# Mutating a nanobody against D-ribose pyranase

The target is D-ribose pyranase from Thermotoga petrophila.

Target sequence: MKRVGILNSTISEMVANMGHTDMLAIVDMGFPIPDGAKKVDLVVDKGKPGLLEVVEVILKELEVEKIILAEEMNEKNPETRDLLINLVGKNNSNVKIEFVPHEEFKKISRTSKGFVRTGADRPYSNVILVSGVIF

Starting nanobody, numbered sequentially rather than by an antibody scheme: QLQLVESGGGLVQAGGSLRLSCTASGSIFFGGWFRQGPGKEREFVASINGKGGRTYYADSVKGRFTISRDNAKNTLYLQMNSLKSEDTAVYYCAALARSGSPYLYLHWGKGTRVTVSS

The two are predicted to dock like this:
């Protein structure tokens, strides 16, 4: 059996298929995922799993050059924002952080390779991870 | 490009205090302090929101460290009290800023060394 890395087979496949600038959307339990999109539903219960623990696992194997967050997060959920920026900054000190209105966030997310639905229940607990390169 | 310059590090006895400063060459949106101890990964210490001064602390420093900022001087502060040997690390200032770009970028200072002796 796999000992380390991303153990979820569908998420592992998604990450393996991502090239430069491809996107992966990690979203809260209420986020409107488009019909027909590739979706991994991890929700067990309200708040389970949390956004940050899912992102932390994905960052073990995904090179991220930029993240996209909703502007509304800055006022309605600054704690998640700060923890997420810390997490991503530990993995890449040069990471770009883009804030967009939540309606624009939803439009951008439609071009992602897939969605990972978390149990996150705090407002605007969503992030788009934009793939970088390892070379 | 935004420049971040840390100062205030040094050698201090356990139980003592130090105040770190980080001066930015321009306006910052979000500021924080991170540290890297010997043989350890860089870890979060504290952050402060640019608008309301909302602060967040790692559990290991709550009640002992205080982050603050002076927006007129583009300066972040970290007041470190009741220092322990496990606080020994290189302390890095970090900030989000646009620097002439529509994107926010995370910028890092070069670090200032804090050594806590018994």
């Amino acid at each position: 059996m796999k000992r380390v890395g991303i153990l979820n087979s569908t998420i592992s496949e998604m990450v393996a298929n991502m090239g430069h600038t491809d996107m992966l959307a990690i979203v809260d339990m209420g986020f409107p995922i488009p019909d027909g999109a590739k979706k991994v539903d991890l929700v067990v219960d309200k708040g389970k799993p949390g956004l940050l623990e899912v992102v932390e696992v994905i960052l073990k194997e995904l090179e991220v050059e930029k993240i996209i967050l909703a502007e509304e997060m800055n006022e309605k959920n600054p704690e998640t924002r700060d923890l997420l920026i810390n997490l991503v900054g530990k993995n890449n000190s040069n990471v770009k952080i883009e804030f967009v209105p939540h309606e624009e966030f939803k439009k951008i997310s439609r071009t992602s390779k897939g969605f990972v639905r978390t149990g996150a229940d705090r407002p605007y607990s969503n992030v788009i991870l934009v793939s970088g390169v390892i070379f | 490009q935004l420049q971040l310059v840390e100062s205030g590090g040094g050698l201090v006895q356990a139980g003592g205090s130090l105040r770190l400063s980080c001066t930015a060459s321009g306006s910052i949106f979000f500021g924080g302090w991170f540290r890297q101890g010997p043989g350890k990964e860089r870890e979060f210490v504290a952050s402060i929101n640019g608008k309301g001064g909302r602060t967040y602390y790692a559990d290991s420093v709550k009640g002992r460290f205080t982050i603050s900022r002076d927006n007129a001087k583009n300066t972040l502060y970290l007041q470190m009290n009741s220092l322990k040997s496990e606080d020994t690390a290189v302390y890095y200032c970090a900030a989000l800023a646009r620097s002439g770009s529509p994107y926010l970028y995370l910028h890092w200072g070069k670090g200032t060394r804090v050594t806590v002796s018994s």

Every structure and outcome here is a computed view of the interface, not a laboratory measurement.

## Variant 1

Q: Binder Y105 rests against target K96. How does Y105A compare with the starting design?

A: It brings a large predicted gain and becomes the reference, the design to beat. A105 only grazes target V95 and K96, while binder F30, F34 and S47 gain contacts with target I85, G89 and N86, respectively. Removing the ring may let this binder settle against the target helix.

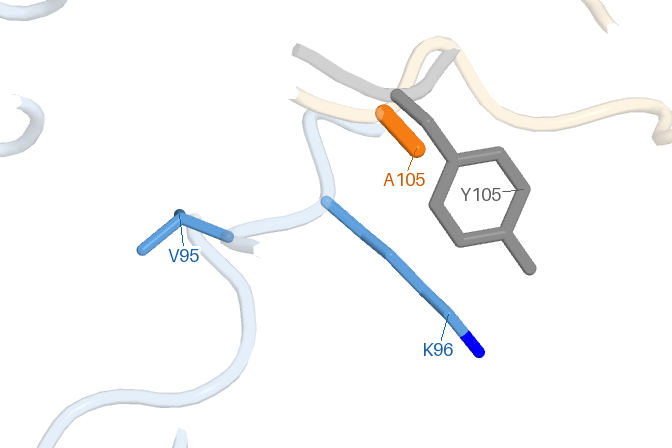
Y105A beside target V95 and K96, with the old side chain gray, the new one orange and target residues blue. These views use one predicted model apiece and draw its polar contacts as dashes; only those that persist from model to model count as bonds in the text.

## Variant 2

Q: Binder Y103 touches target K96 and E98, and binder L106 shares a backbone hydrogen bond with target V95. What does Y103E+L106F do?

A: It outperforms the reference in silico, and both mutations are kept. E103 retains those contacts and forms a salt bridge with target K66, though it sits near the like-charged E98. F106 lies against target I85 and G89. Either mutation could be responsible.

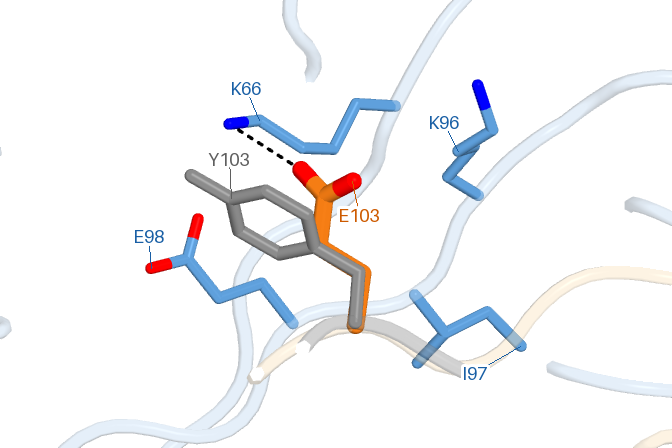
Y103E with target K66, K96, I97 and E98.

## Variant 3

Q: Binder R54 touches target P78, while binder Y56 contacts target L83 and hydrogen-bonds to D82. How does R54H+Y56H fare?

A: It underperforms in silico, so the reference stands. The histidines preserve the packing, but the bond to D82 disappears, which may outweigh a new one from binder R42 to the target K90 backbone.

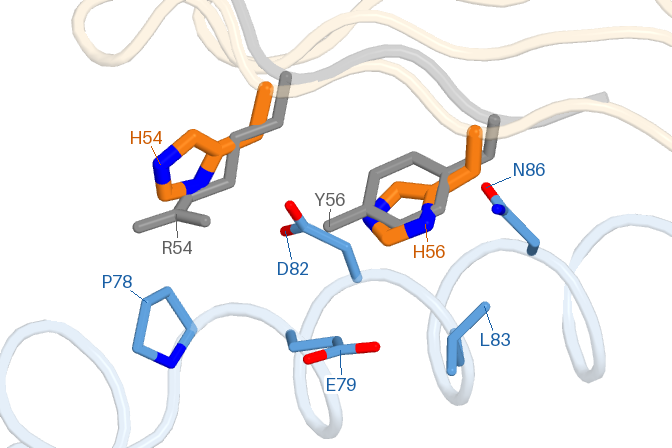
R54H+Y56H with target P78, D82 and L83.

## Variant 4

Q: Binder F106 covers target I85 and G89. What follows from the reversal F106L?

A: A large predicted loss follows, and F106 stays. Leucine sits by target S93 and V95 instead, regaining the backbone bond, while binder F30 and F34 lose some helix contacts. The flat ring probably suits the space over G89, which has no side chain.

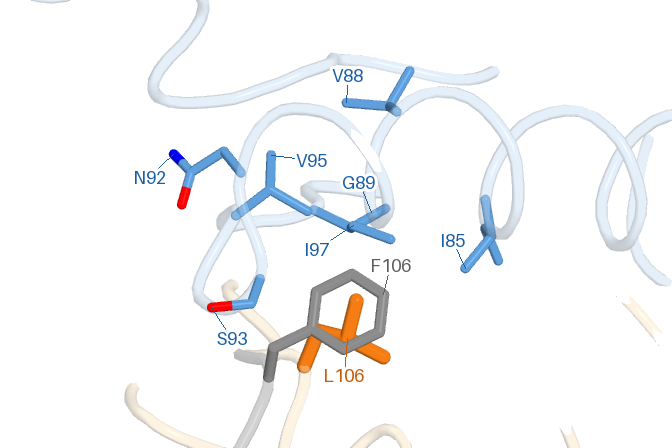
F106L with target I85, G89, S93 and V95.

## Variant 5

Q: Binder A105 just brushes target V95 and K96. What happens with A105Y?

A: The prediction hardly moves, and A105 remains. Tyrosine leans on target K96 again, while binder E103 loses that contact. Alanine's earlier advantage apparently depends on its neighbours, two of which have since changed.

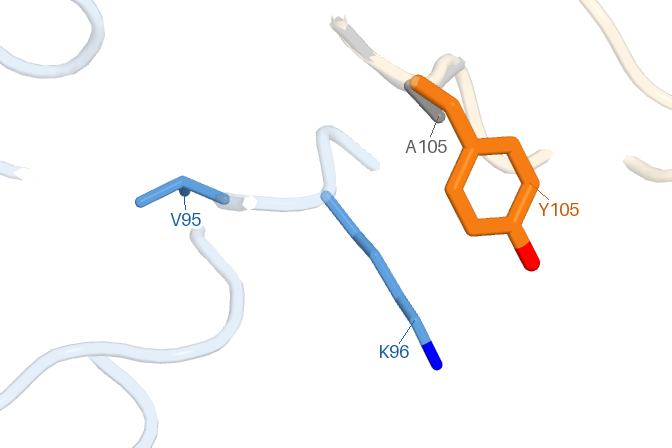
A105Y with target V95 and K96.

## Variant 6

Q: Binder Y56 lies against target D82 and L83, hydrogen-bonding to D82. How does Y56L compare?

A: It is a predicted loss and is dropped. Leucine touches both residues but cannot make the bond. Since histidine also loses it, tyrosine's hydroxyl is probably useful here.

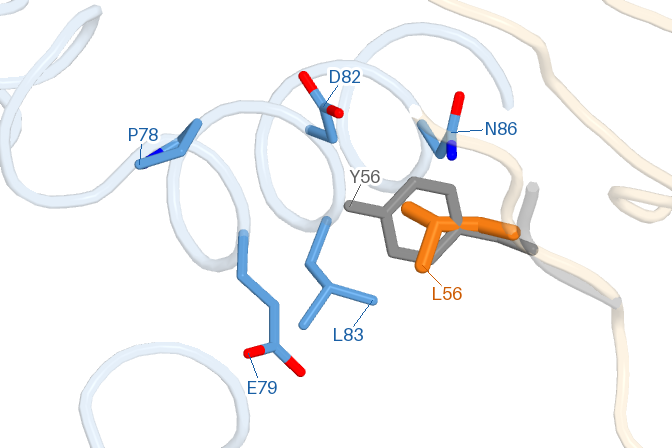
Y56L with target D82 and L83.

## Variant 7

Q: Binder F30 touches target D82, I85 and N86, whereas binder I28 and G52 have no lasting target contact. What does I28T+F30W+G52S do?

A: It yields a slight predicted gain, and all three mutations enter the reference. W30 leaves D82, keeps I85 and N86, and hydrogen-bonds to N86. T28 and S52 remain unengaged, so tryptophan's ring NH is a plausible cause, though it is not isolated.

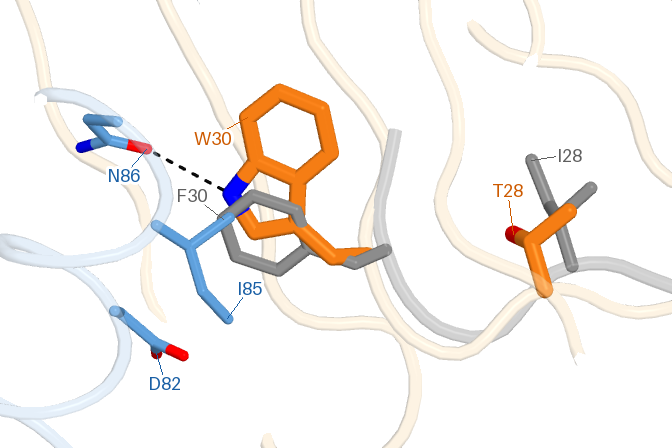
I28T+F30W with target D82, I85 and N86.

## Variant 8

Q: Binder E103 forms a salt bridge with target K66 and touches K96 and E98. What is the effect of E103Y?

A: The two designs are about level in silico, and E103 stays. Tyrosine contacts all three target residues. Losing the salt bridge may be offset by this packing and by relief from repulsion with E98.

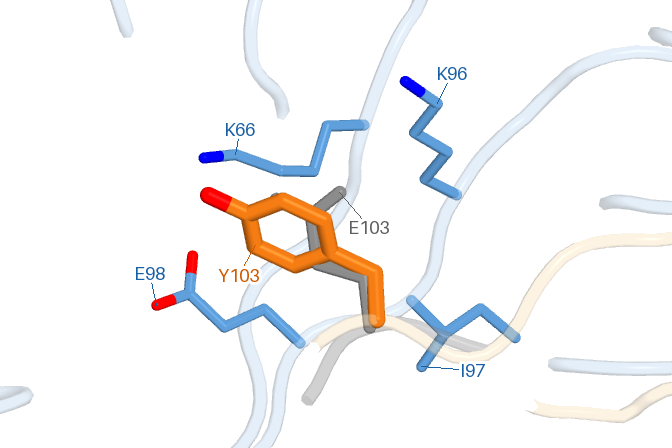
E103Y with target K66, K96 and E98.

## Variant 9

Q: Binder E103 pairs with target K66, and binder F106 meets target I85 and G89. How does E103Y+F106L fare?

A: It underperforms by a wide margin in silico and is discarded. The binder cannot be placed reliably, so its contacts are unknown. The single mutations point to F106L as the likelier cause.

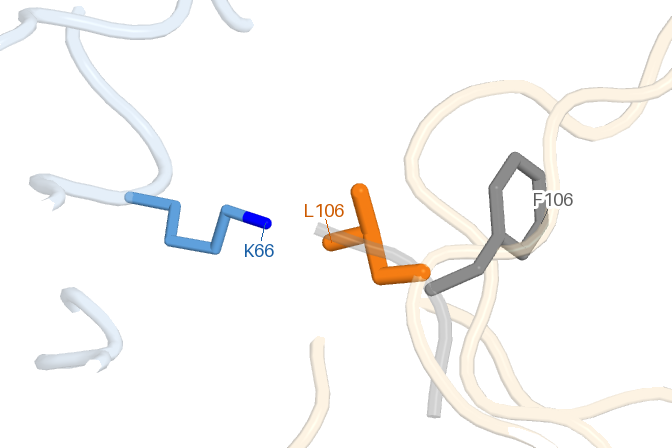
F106L with target K66, the reference binder overlaid on the new pose.

## Variant 10

Q: Binder W30 contacts target I85 and N86, hydrogen-bonding to the latter. What comes of W30I?

A: The result is a predicted loss, so W30 is retained. Isoleucine touches only target D82, and binder R42 loses its bond to the target G89 backbone. A large ring seems better able to reach I85 and N86.

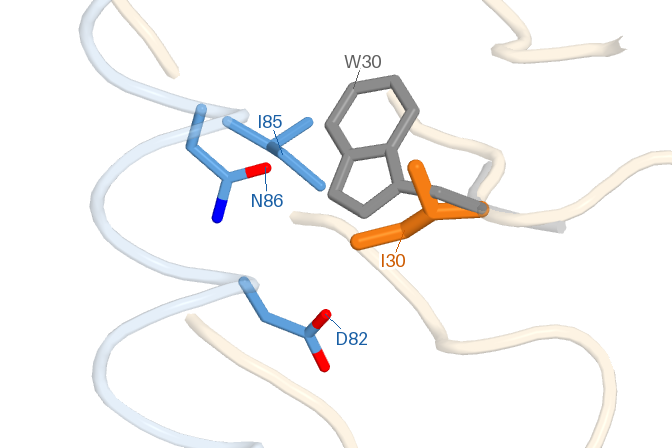
W30I with target D82, I85 and N86.

## Variant 11

Q: Binder L104 pairs its backbone with target I97 and rests on F99. What does L104G do?

A: It causes a large predicted loss and is not kept. The backbone bond survives, but packing against F99 vanishes, as do the links from binder Y56 and E103 to target D82 and K66 through a hydrogen bond and a salt bridge. Glycine probably removes a hydrophobic anchor and loosens the loop.

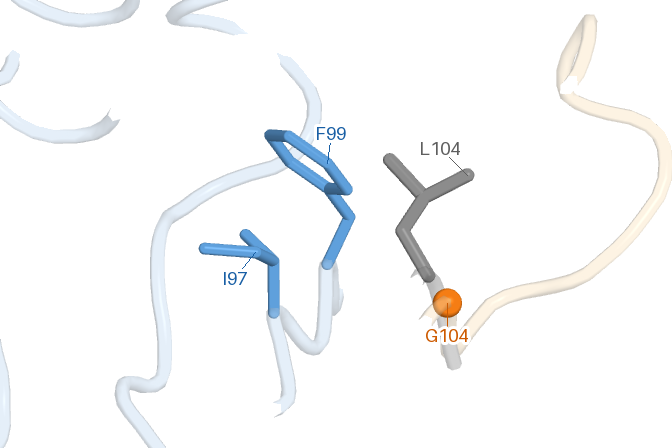
L104G with target I97 and F99.

## Variant 12

Q: Binder F29 nestles among target R81, I85 and F99, and binder N49 hydrogen-bonds to target D82. How does F29V+N49Y compare?

A: This pair underperforms in silico, leaving the reference unchanged. V29 makes no stable contact, while Y49 touches target R81, D82 and I85 without the hydrogen bond. Binder W30 also lets go of target N86. Either mutation may contribute.

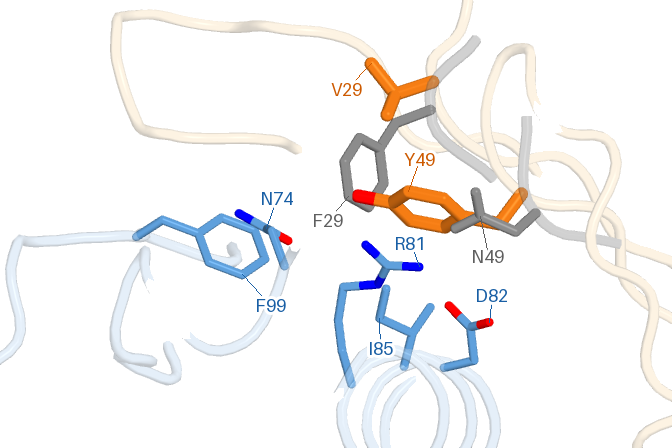
F29V+N49Y with target R81, D82, I85 and F99.

## Variant 13

Q: In the binder, N49 bonds to target D82, K51 has no regular target partner, and P102 skims target I97. What happens with N49F+K51N+P102K?

A: A predicted loss rules it out. K102 gains a salt bridge with target E71 and a backbone bond with F99, and N51 stays free. F49 contacts target D82, I85 and N86 but lacks the hydrogen bond, and may crowd binder F29 and W30, which each lose a contact. The individual effects remain unresolved.

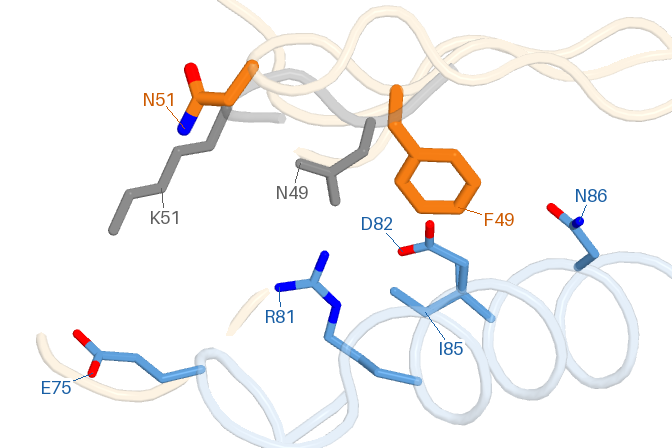
N49F+K51N with target R81, D82, I85 and N86.

## Variant 14

Q: Binder L104 engages target I97 and F99, and binder F106 engages target I85 and G89. What is the effect of L104A+F106L?

A: The predicted loss is large, and the reference holds. No dependable pose emerges. Shrinking both side chains plausibly weakens two anchors, in line with the single mutations at these positions.

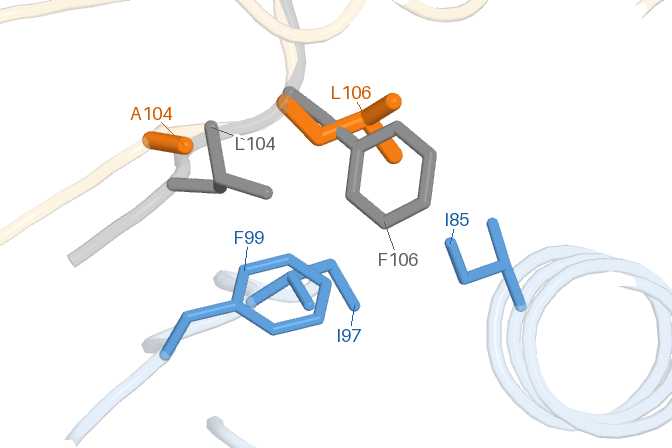
L104A+F106L with target I85, I97 and F99, the reference binder overlaid on the new pose.

## Variant 15

Q: In the binder, N49 bonds to target D82, R54 grazes target P78 and E79, and L104 meets target I97 and F99. How does N49H+R54V+L104K fare?

A: It heavily underperforms in silico and is set aside. Its placement is too uncertain for contacts to explain why. A charged lysine beside hydrophobic F99 is one possibility.

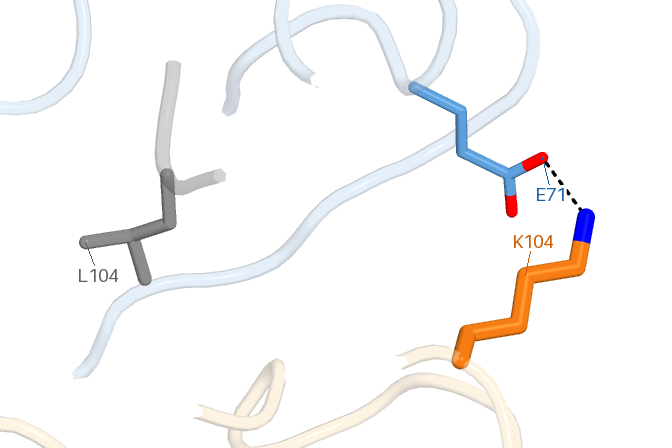
L104K with target E71, the reference binder overlaid on the new pose.

## Variant 16

Q: Binder L104 lies along target I97 and F99, with binder F106 over target I85 and G89. What does L104Y+F106N do?

A: It produces a large predicted loss, and neither mutation is kept. Y104 preserves leucine's contacts, but N106 reaches only I85. The binder shifts, moving its W30 toward target R81 and D82. Trading the ring at 106 for a small polar group is the likelier cause.

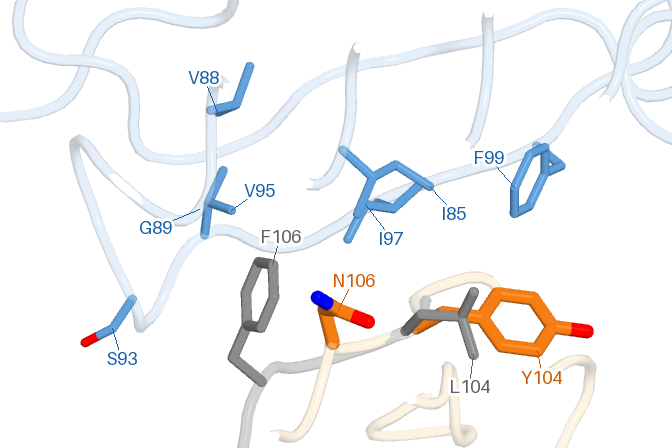
L104Y+F106N with target I85, G89, I97 and F99.

## Variant 17

Q: Binder R54 lightly touches target P78 and E79, while binder E103 contacts target K66, K96 and E98. What comes of R54D+E103G?

A: It greatly underperforms the reference in silico. The pose changes: D54 has no consistent contact, the G103 backbone bonds to target E71, and binder W30 leaves target N86. Glycine's flexibility, or aspartate's charge near acidic target E79 and D82, could be responsible.

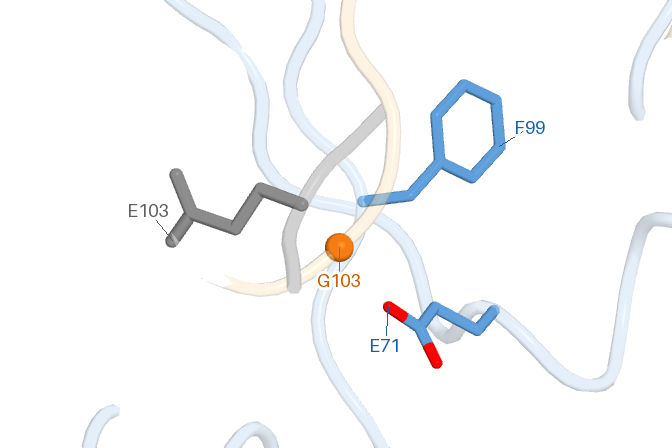
E103G with target E71 and F99, the reference binder overlaid on the new pose.

## What the target wants

The best design is variant 7, a large predicted gain over the start with a confidently modelled interface. It carries I28T+F30W+G52S+Y103E+Y105A+L106F.

Final sequence: QLQLVESGGGLVQAGGSLRLSCTASGSTFWGGWFRQGPGKEREFVASINGKSGRTYYADSVKGRFTISRDNAKNTLYLQMNSLKSEDTAVYYCAALARSGSPELAFHWGKGTRVTVSS

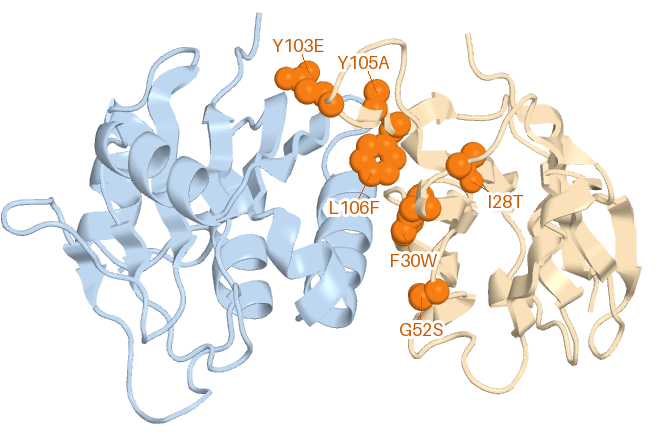
The final complex, with the target pale blue, the binder pale orange and side chains that differ from the start as orange spheres.

The predictions favor a binder that grips both the target helix around I85 and the strand around I97. The clearest anchors are an aromatic ring at binder 106, over target I85 and G89, and a hydrophobic side chain such as leucine at binder 104, against target F99.

Along the helix, they favor a large ring at binder 30 and a tyrosine at 56 that hydrogen-bonds to target D82. Binder F29 and N49 also look worth keeping, although they are only mutated alongside other positions. Binder 103 accepts glutamate or tyrosine, and 105 accepts alanine or tyrosine once E103 and F106 are present.

The predictions disfavor losing the ring at binder 30 or 106, placing glycine at 104, and giving up hydrogen bonds to target D82.